# Reshaping a nanobody against a melon retrotransposon protein

A helix-borne leucine is the landmark of this site on a retrotransposon protein from Cucumis melo: both CDR1 and CDR3 of the starting nanobody lean on it.

Target sequence: MIAEWPARTLANDNHVRMEFFRILREMPELRSLDRALLQRHLLSHMDDLRGFVLMLEDEREGFCRVLLRDIMR

Starting nanobody: EVQLVESGGGLVQPGGSLTLSCAASGFISDVPFTAWYRQAPGKKRELVAGIFKSGSTLYMDSVKGRFTISRDNAKNSVYLQMNSLRAEDTAVYYCAALGSPSEEDLETRRYWGQGTLVTVSS

This is the structural model for those sequences.
């Protein structure tokens, strides 16, 4: 049984990147600088990006705060 | 399909330590993200710590410096070392795997264990 939504296959890196950009557009609370930093970091770390796009929406906000803090250090 | 079984929960005094274990029935090293979540009574489940396929680790601010996530690929297991425990750490802890071990086809499915209770009290 597929218990969790969305049950979508992300078959290649381009699909993962497209999903990433969709997710960022749906997070209006992110400032422009924060978006740029997240994009720069995650697009150069594809294994981490794959994990990010699988998170639930409410988990992604917390993850982004922590990642931005670590990137800025 | 990935099945996850948590263990190691229990009653501990503040300042104490516990190690949680999560045994997986599949190759945990091939999933994009494996993590520990927790849920206290009356609160929503929250991410605590995670480890990516790359080996990169993530900690929420509330546990950073006190908890350590690690992975043993040979045993298909993930661990959470919890030190300097506080009453606010009391919760049911869940192991989760996000995605499947398939290298060429990333499913968006999330797999959960049944949880292990950690109680921190005097």
């Amino acid at each position: 049984m597929i218990a969790e939504w969305p049950a979508r296959t992300l078959a290649n890196d381009n699909h993962v990147r497209m999903e990433f950009f969709r997710i960022l557009r749906e997070m209006p609370e992110l400032r422009s600088l924060d978006r740029a930093l997240l994009q720069r970091h995650l697009l150069s770390h594809m294994d981490d990006l794959r994990g990010f796009v699988l998170m639930l929406e409410d988990e992604r906000e917390g993850f982004c705060r922590v990642l931005l803090r670590d990137i800025m250090r | 399909e990935v099945q996850l079984v948590e263990s190691g929960g229990g009653l501990v005094q503040p300042g104490g330590s516990l190690t949680l274990s999560c045994a997986a029935s599949g190759f945990i090293s091939d999933v994009p993200f494996t993590a520990w979540y927790r849920q206290a009574p009356g609160k929503k489940r929250e991410l605590v710590a995670g480890i990516f396929k790359s080996g990169s680790t993530l900690y929420m601010d509330s546990v950073k410096g006190r908890f350590t996530i690690s992975r043993d690929n040979a045993k298909n297991s993930v661990y959470l070392q919890m030190n300097s425990l506080r009453a606010e750490d009391t919760a049911v802890y869940y192991c989760a795997a996000l995605g499947s071990p398939s290298e060429e086809d990333l499913e968006t499915r999330r797999y959960w264990g049944q949880g292990t209770l950690v109680t921190v009290s005097s």

All structures and outcomes here are computed, so take them as plausible predictions that no experiment has checked. Numbering runs sequentially along each chain, not by an antibody scheme.

That leucine is target L54, met by binder P32, L98 and T108. Binder F33 covers target M55, while binder F52 and L58 lie against target F63. The framework adds salt bridges to target E59, R69 and D70. Each variant carries swaps in the nanobody and is compared with its parent, the best design so far.

## The loops and the target's N-terminal stretch

With G99->E in CDR3, predicted affinity rises. The glycine only grazes target L54, whereas the glutamate lies against target R8 and forms a salt bridge with it. The nanobody also shifts, bringing its V2, F27 and V31 to target W5 and giving up some packing on target M55 and V66. Either the charge pair or the new seating could account for the gain. This variant becomes the parent.

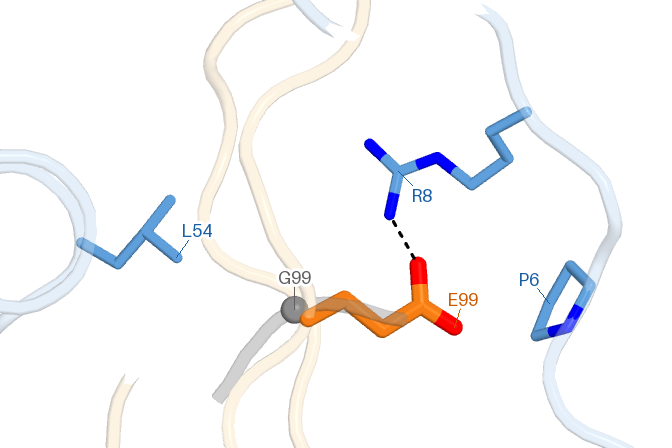
G99->E beside target P6, R8 and L54, with the old side chain gray, the new one orange and target residues blue. These views use one predicted model apiece and draw its polar contacts as dashes; some don't hold up in repeat predictions, and the text doesn't count them.

K53->H in CDR2 is strongly disfavored by the calculation. The lysine just brushes target D47, and with histidine the nanobody cannot be placed reliably. Losing a positive charge near an aspartate may matter, but so faint a contact hardly explains the drop.

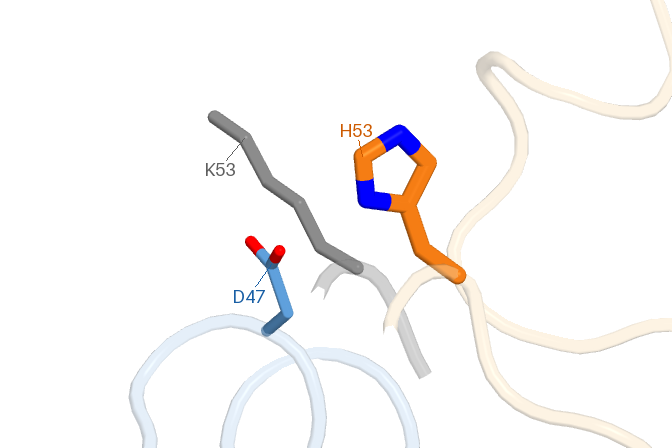
K53->H next to target D47.

F27->V in CDR1 leaves predicted affinity about where it is. Both residues hydrogen-bond to target W5 through the backbone, which presumably needs no ring. Binder R110 gains a hydrogen bond to the backbone of target L54, but the parent stays.

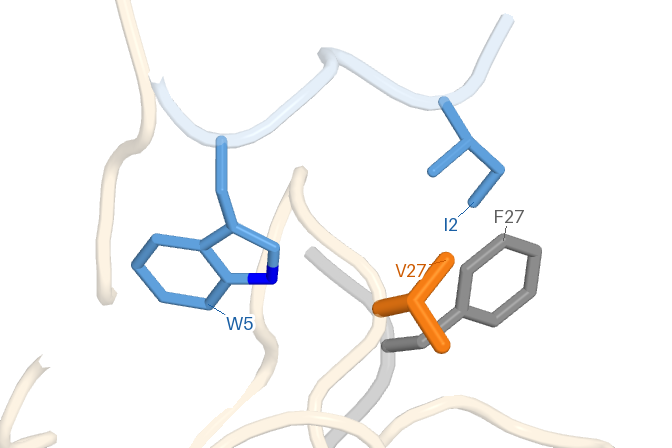
F27->V with target I2 and W5.

S100->P is predicted to weaken binding. The serine lightly touches target R8, L10 and L54, and the proline variant has no dependable pose. Proline may restrict the CDR3 backbone in an unsuitable way.

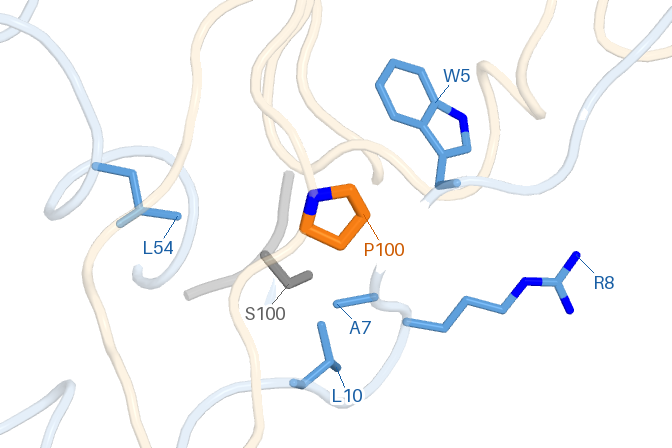
S100->P among target W5, A7, R8, L10 and L54.

## The hydrophobic face from target L54 to F63

When L58->F and D105->S come together, the modelled interface improves. At binder position 58, leucine rests on target F63 and V66, while phenylalanine spans target M55 and F63, both good partners for a ring. Binder D105 only skims target R8, and serine makes no lasting contact. The salt bridge from binder E99 goes, as do backbone hydrogen bonds to target W5 and A11. This variant cannot divide the credit, and both swaps carry forward.

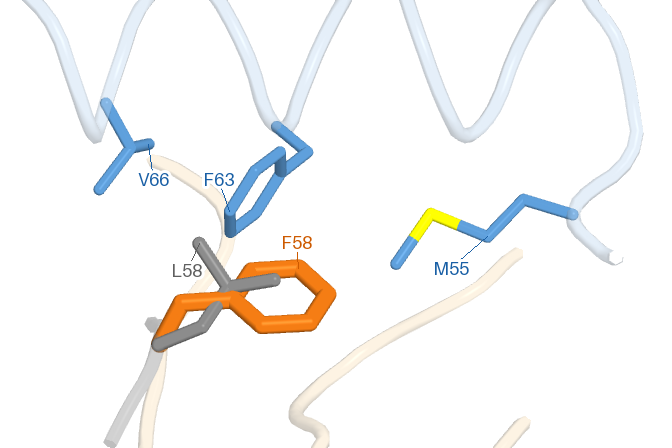
L58->F against target M55, F63 and V66.

T108->F makes the modelled interaction much weaker. Threonine both nestles against target L54 and hydrogen-bonds to its backbone. Phenylalanine has no hydroxyl for that bond and needs more room, which may be why no reliable pose emerges.

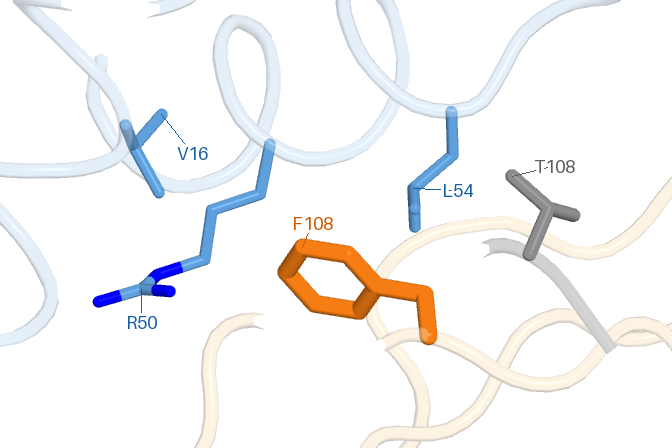
T108->F near target V16, R50 and L54.

E99->T is favored by the calculation and enters the parent. The glutamate, by now without its salt bridge, only grazes target L54, and threonine sits just as lightly by target A7 and L54. The gains lie elsewhere: binder F27 recovers its backbone hydrogen bond to target W5, and binder Y111 settles on target W5 and P6. A shorter, neutral side chain may let this target loop come closer.

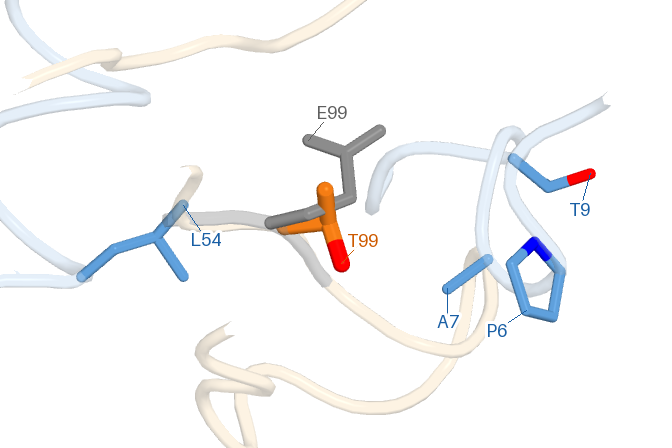
E99->T with target P6, A7, T9 and L54.

Pairing P32->Q with S56->Y makes predicted affinity fall sharply. Glutamine keeps proline's contact with target L54 and adds R50. Tyrosine trades serine's hydrogen bond to target D48 for one to D70 and lies against target F63 and L67. But the nanobody moves, and its V2, F27 and V31 lose their hold on target W5. That loss probably outweighs the new contacts, though neither swap can be blamed alone.

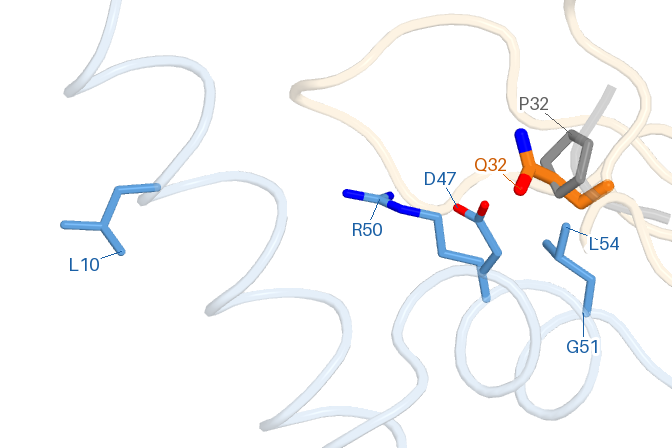
P32->Q among target L10, D47, R50, G51 and L54.

The modelled interface deteriorates with L98->Y. Tyrosine preserves the packing on target L54 and adds a hydrogen bond to target E59. However, binder L47 loses contact with that glutamate, and binder K64 comes up against the likewise positive target R69. These side effects may cost more than the bond returns.

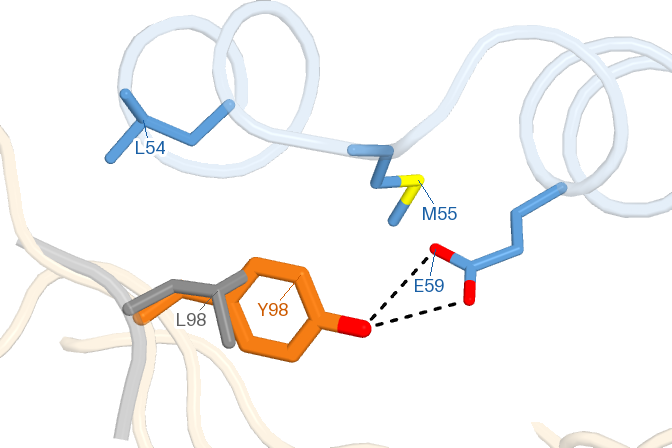
L98->Y beside target L54, M55 and E59.

T108->F, tried on the present parent, is predicted to weaken binding greatly. This time the ring is seen lying on target L54 and L56, without threonine's hydrogen bond to the target backbone. Extra hydrophobic contact appears a poor substitute.

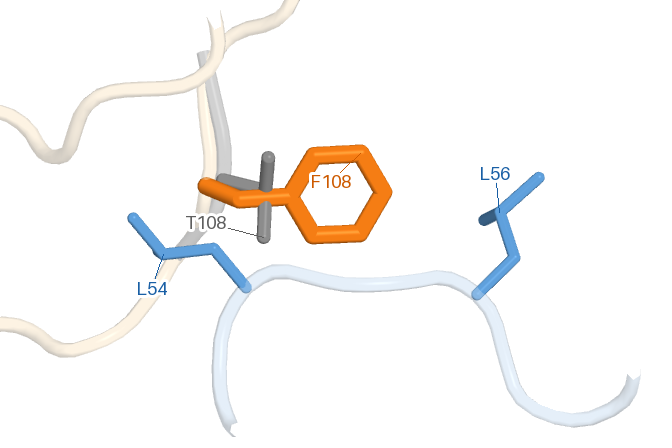
T108->F against target L54 and L56.

## Around the CDR loops

Combining F27->L and E104->Q makes little difference to the modelled interaction, and neither is kept. Leucine retains the backbone hydrogen bond to target W5 but loses the ring's contact with target I2. Glutamine, like glutamate, scarcely reaches target H15.

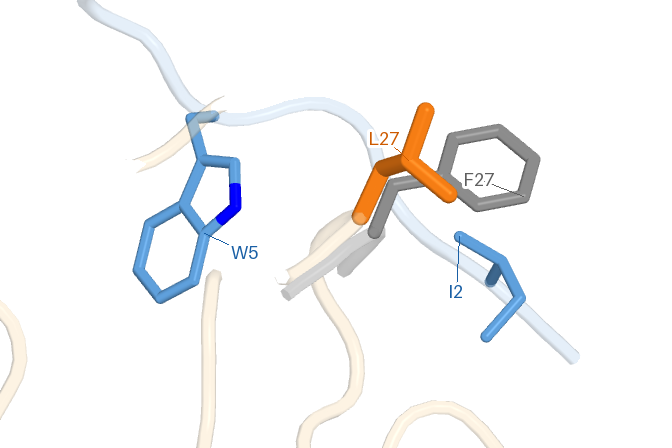
F27->L with target I2 and W5.

Predicted affinity holds steady with S102->T, so the parent stands. Serine skims target T9 and L10, and threonine skims target A7, T9 and A11. The added methyl apparently finds little to bury itself against.

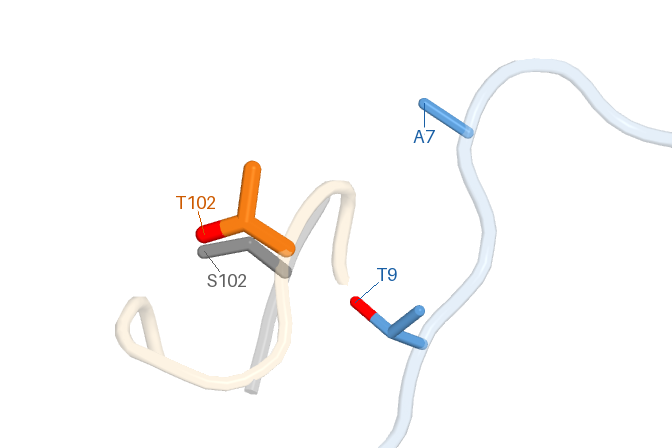
S102->T near target A7 and T9.

K53->R with S56->G comes out about even in the calculation and is set aside. Where lysine has no lasting contact, arginine reaches target L10 and forms a salt bridge with target D47. Binder S54 also meets that aspartate, and binder E103 bonds backbone to backbone with target N12. Glycine, however, gives up serine's hydrogen bond to target D48, so gains and losses may cancel.

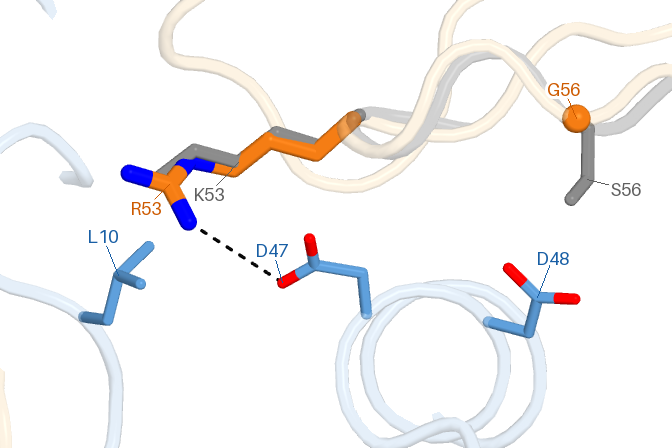
K53->R and S56->G with target L10, D47 and D48.

With V31->M and F58->I, the modelled interface deteriorates badly. In the parent, valine rests on target W5 and phenylalanine on target F63 and V66, but the variant cannot be placed with confidence. Separate hydrophobic patches change at once, and either could be responsible.

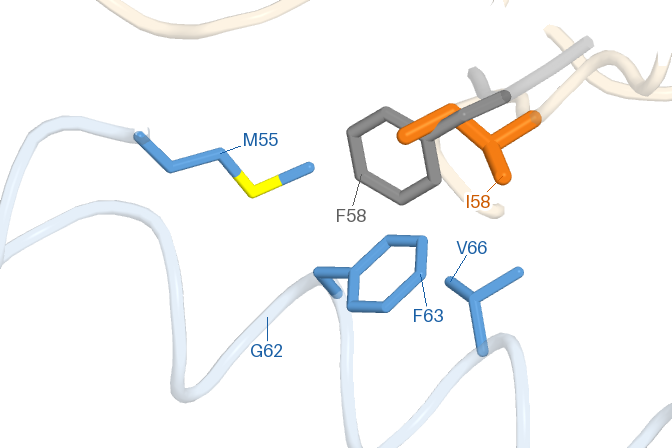
F58->I beside target M55, G62, F63 and V66.

S100->R plus E103->P leaves the modelled interaction essentially unchanged, and the parent remains. Arginine replaces serine's glancing contacts with packing on target L54 and a salt bridge to target E19. Proline keeps glutamate's contact with target T9 but loses L10. A new salt bridge need not bring a net gain, perhaps because its charges must shed water to pair.

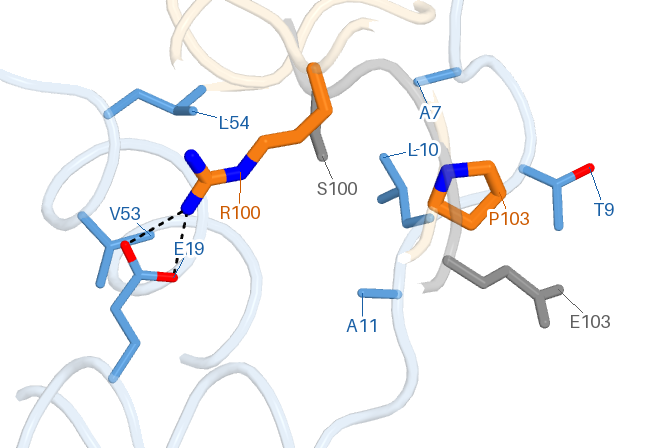
S100->R and E103->P with target residues including T9, L10, E19 and L54.

## Along the target helices

The reversal F58->L makes predicted affinity fall steeply. Both side chains touch target F63 and V66, so the partners alone do not explain it. The swap does isolate this position, though, and suggests that a broad aromatic face fits the patch better than a branched aliphatic one.

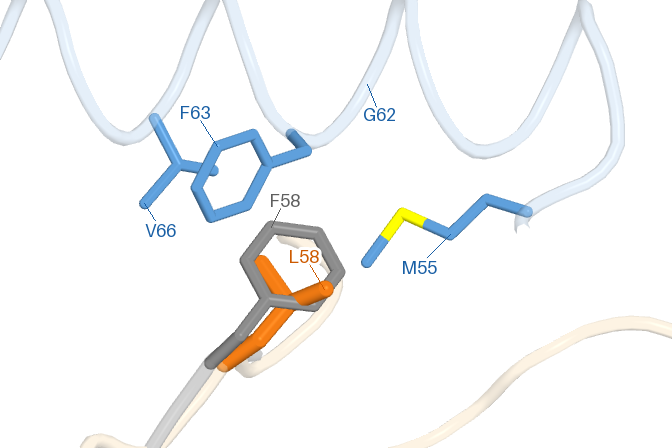
F58->L beside target M55, G62, F63 and V66.

The calculation is indifferent to L106->Y, which is not carried forward. Leucine lies across target H15, V16 and E19. Tyrosine drops the valine contact but hydrogen-bonds to the backbone of target H15, while binder E103 picks up target A11. It looks like an even trade.

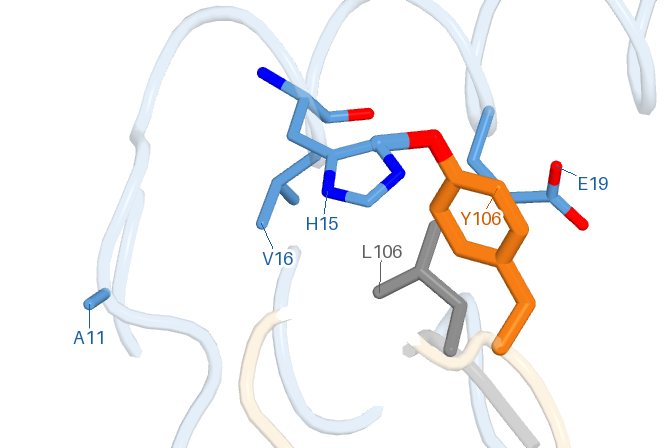
L106->Y with target A11, H15, V16 and E19.

Together, F33->L and L106->V are predicted to strengthen binding, and both join the parent. Leucine at binder position 33 keeps target M55 and adds G51, where the absent side chain allows a close approach to the helix. Valine at binder position 106 retains only target E19, letting go of H15 and V16. A snugger fit near the glycine is plausible, but neither swap is tested alone.

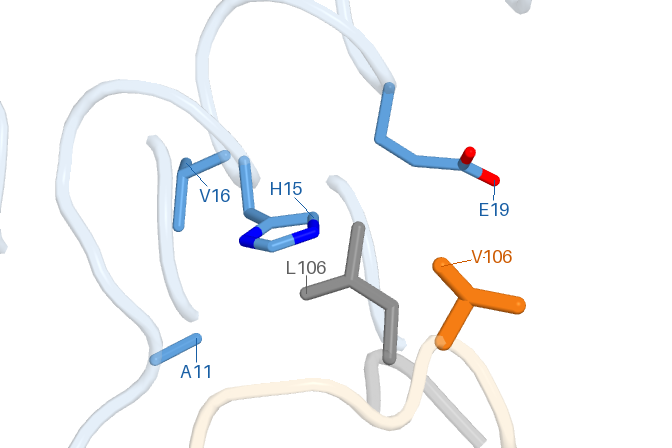
L106->V with target A11, H15, V16 and E19.

With E104->G and T108->F, the modelled interaction gets weaker. Glycine loses most of glutamate's contact with target H15. Phenylalanine again covers target L54 and L56 at the expense of the hydrogen bond, and a salt bridge gained between binder R110 and target E59 does not make up the difference. This fits the earlier results at position 108, though the glycine's share is unknown.

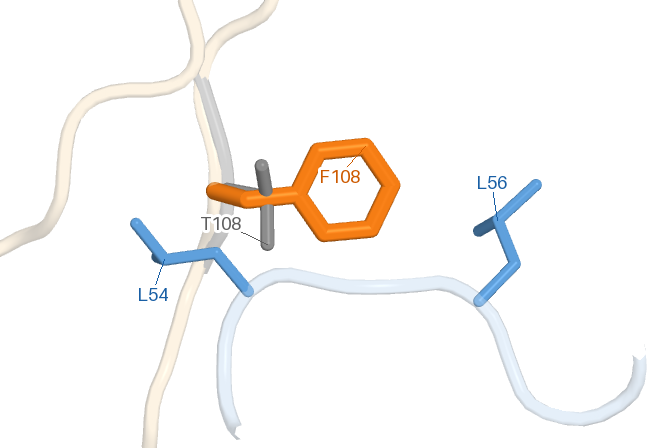
T108->F beside target L54 and L56.

## The whole interface

The best design carries F33->L, L58->F, G99->T, D105->S and L106->V. Its interface is modelled with confidence, and the calculation favors it by a wide margin over the start.

Final nanobody: EVQLVESGGGLVQPGGSLTLSCAASGFISDVPLTAWYRQAPGKKRELVAGIFKSGSTFYMDSVKGRFTISRDNAKNSVYLQMNSLRAEDTAVYYCAALTSPSEESVETRRYWGQGTLVTVSS

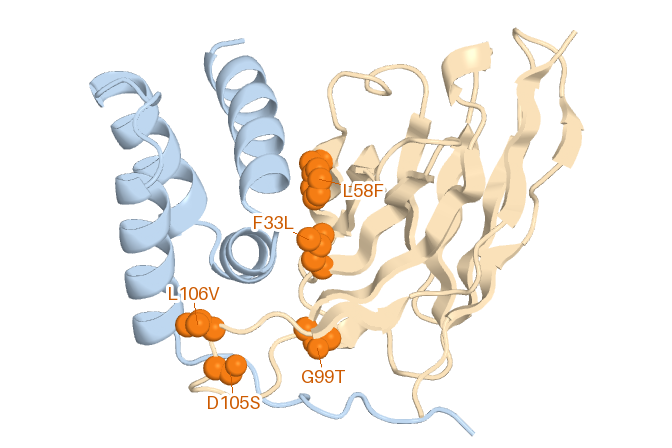
The final complex, with the target pale blue, the binder pale orange and side chains that differ from the start as orange spheres.

The predictions favor a binder that surrounds target L54 with modest side chains: P32, L98 and T108, whose hydroxyl bonds to the target backbone. Over target M55 and F63 they favor an aromatic ring at binder position 58, alongside F52. They also favor a small, neutral threonine over an unpaired glutamate at position 99, with binder V2, V31, A97 and Y111 gathered around target W5.

Polar contacts complete the modelled interface. Binder S54 and S56 hydrogen-bond to target D48 and binder Y37 to target E59, while binder D61 pairs with target R65 and R69, and binder K64 with target D70. Binder positions 27, 102 and 106 tolerate the alternatives tried.

The calculation argues against large rings at binder positions 98 and 108, an aliphatic residue at 58, histidine at 53, proline at 100, and swaps that gain local contacts while pulling the nanobody off target W5.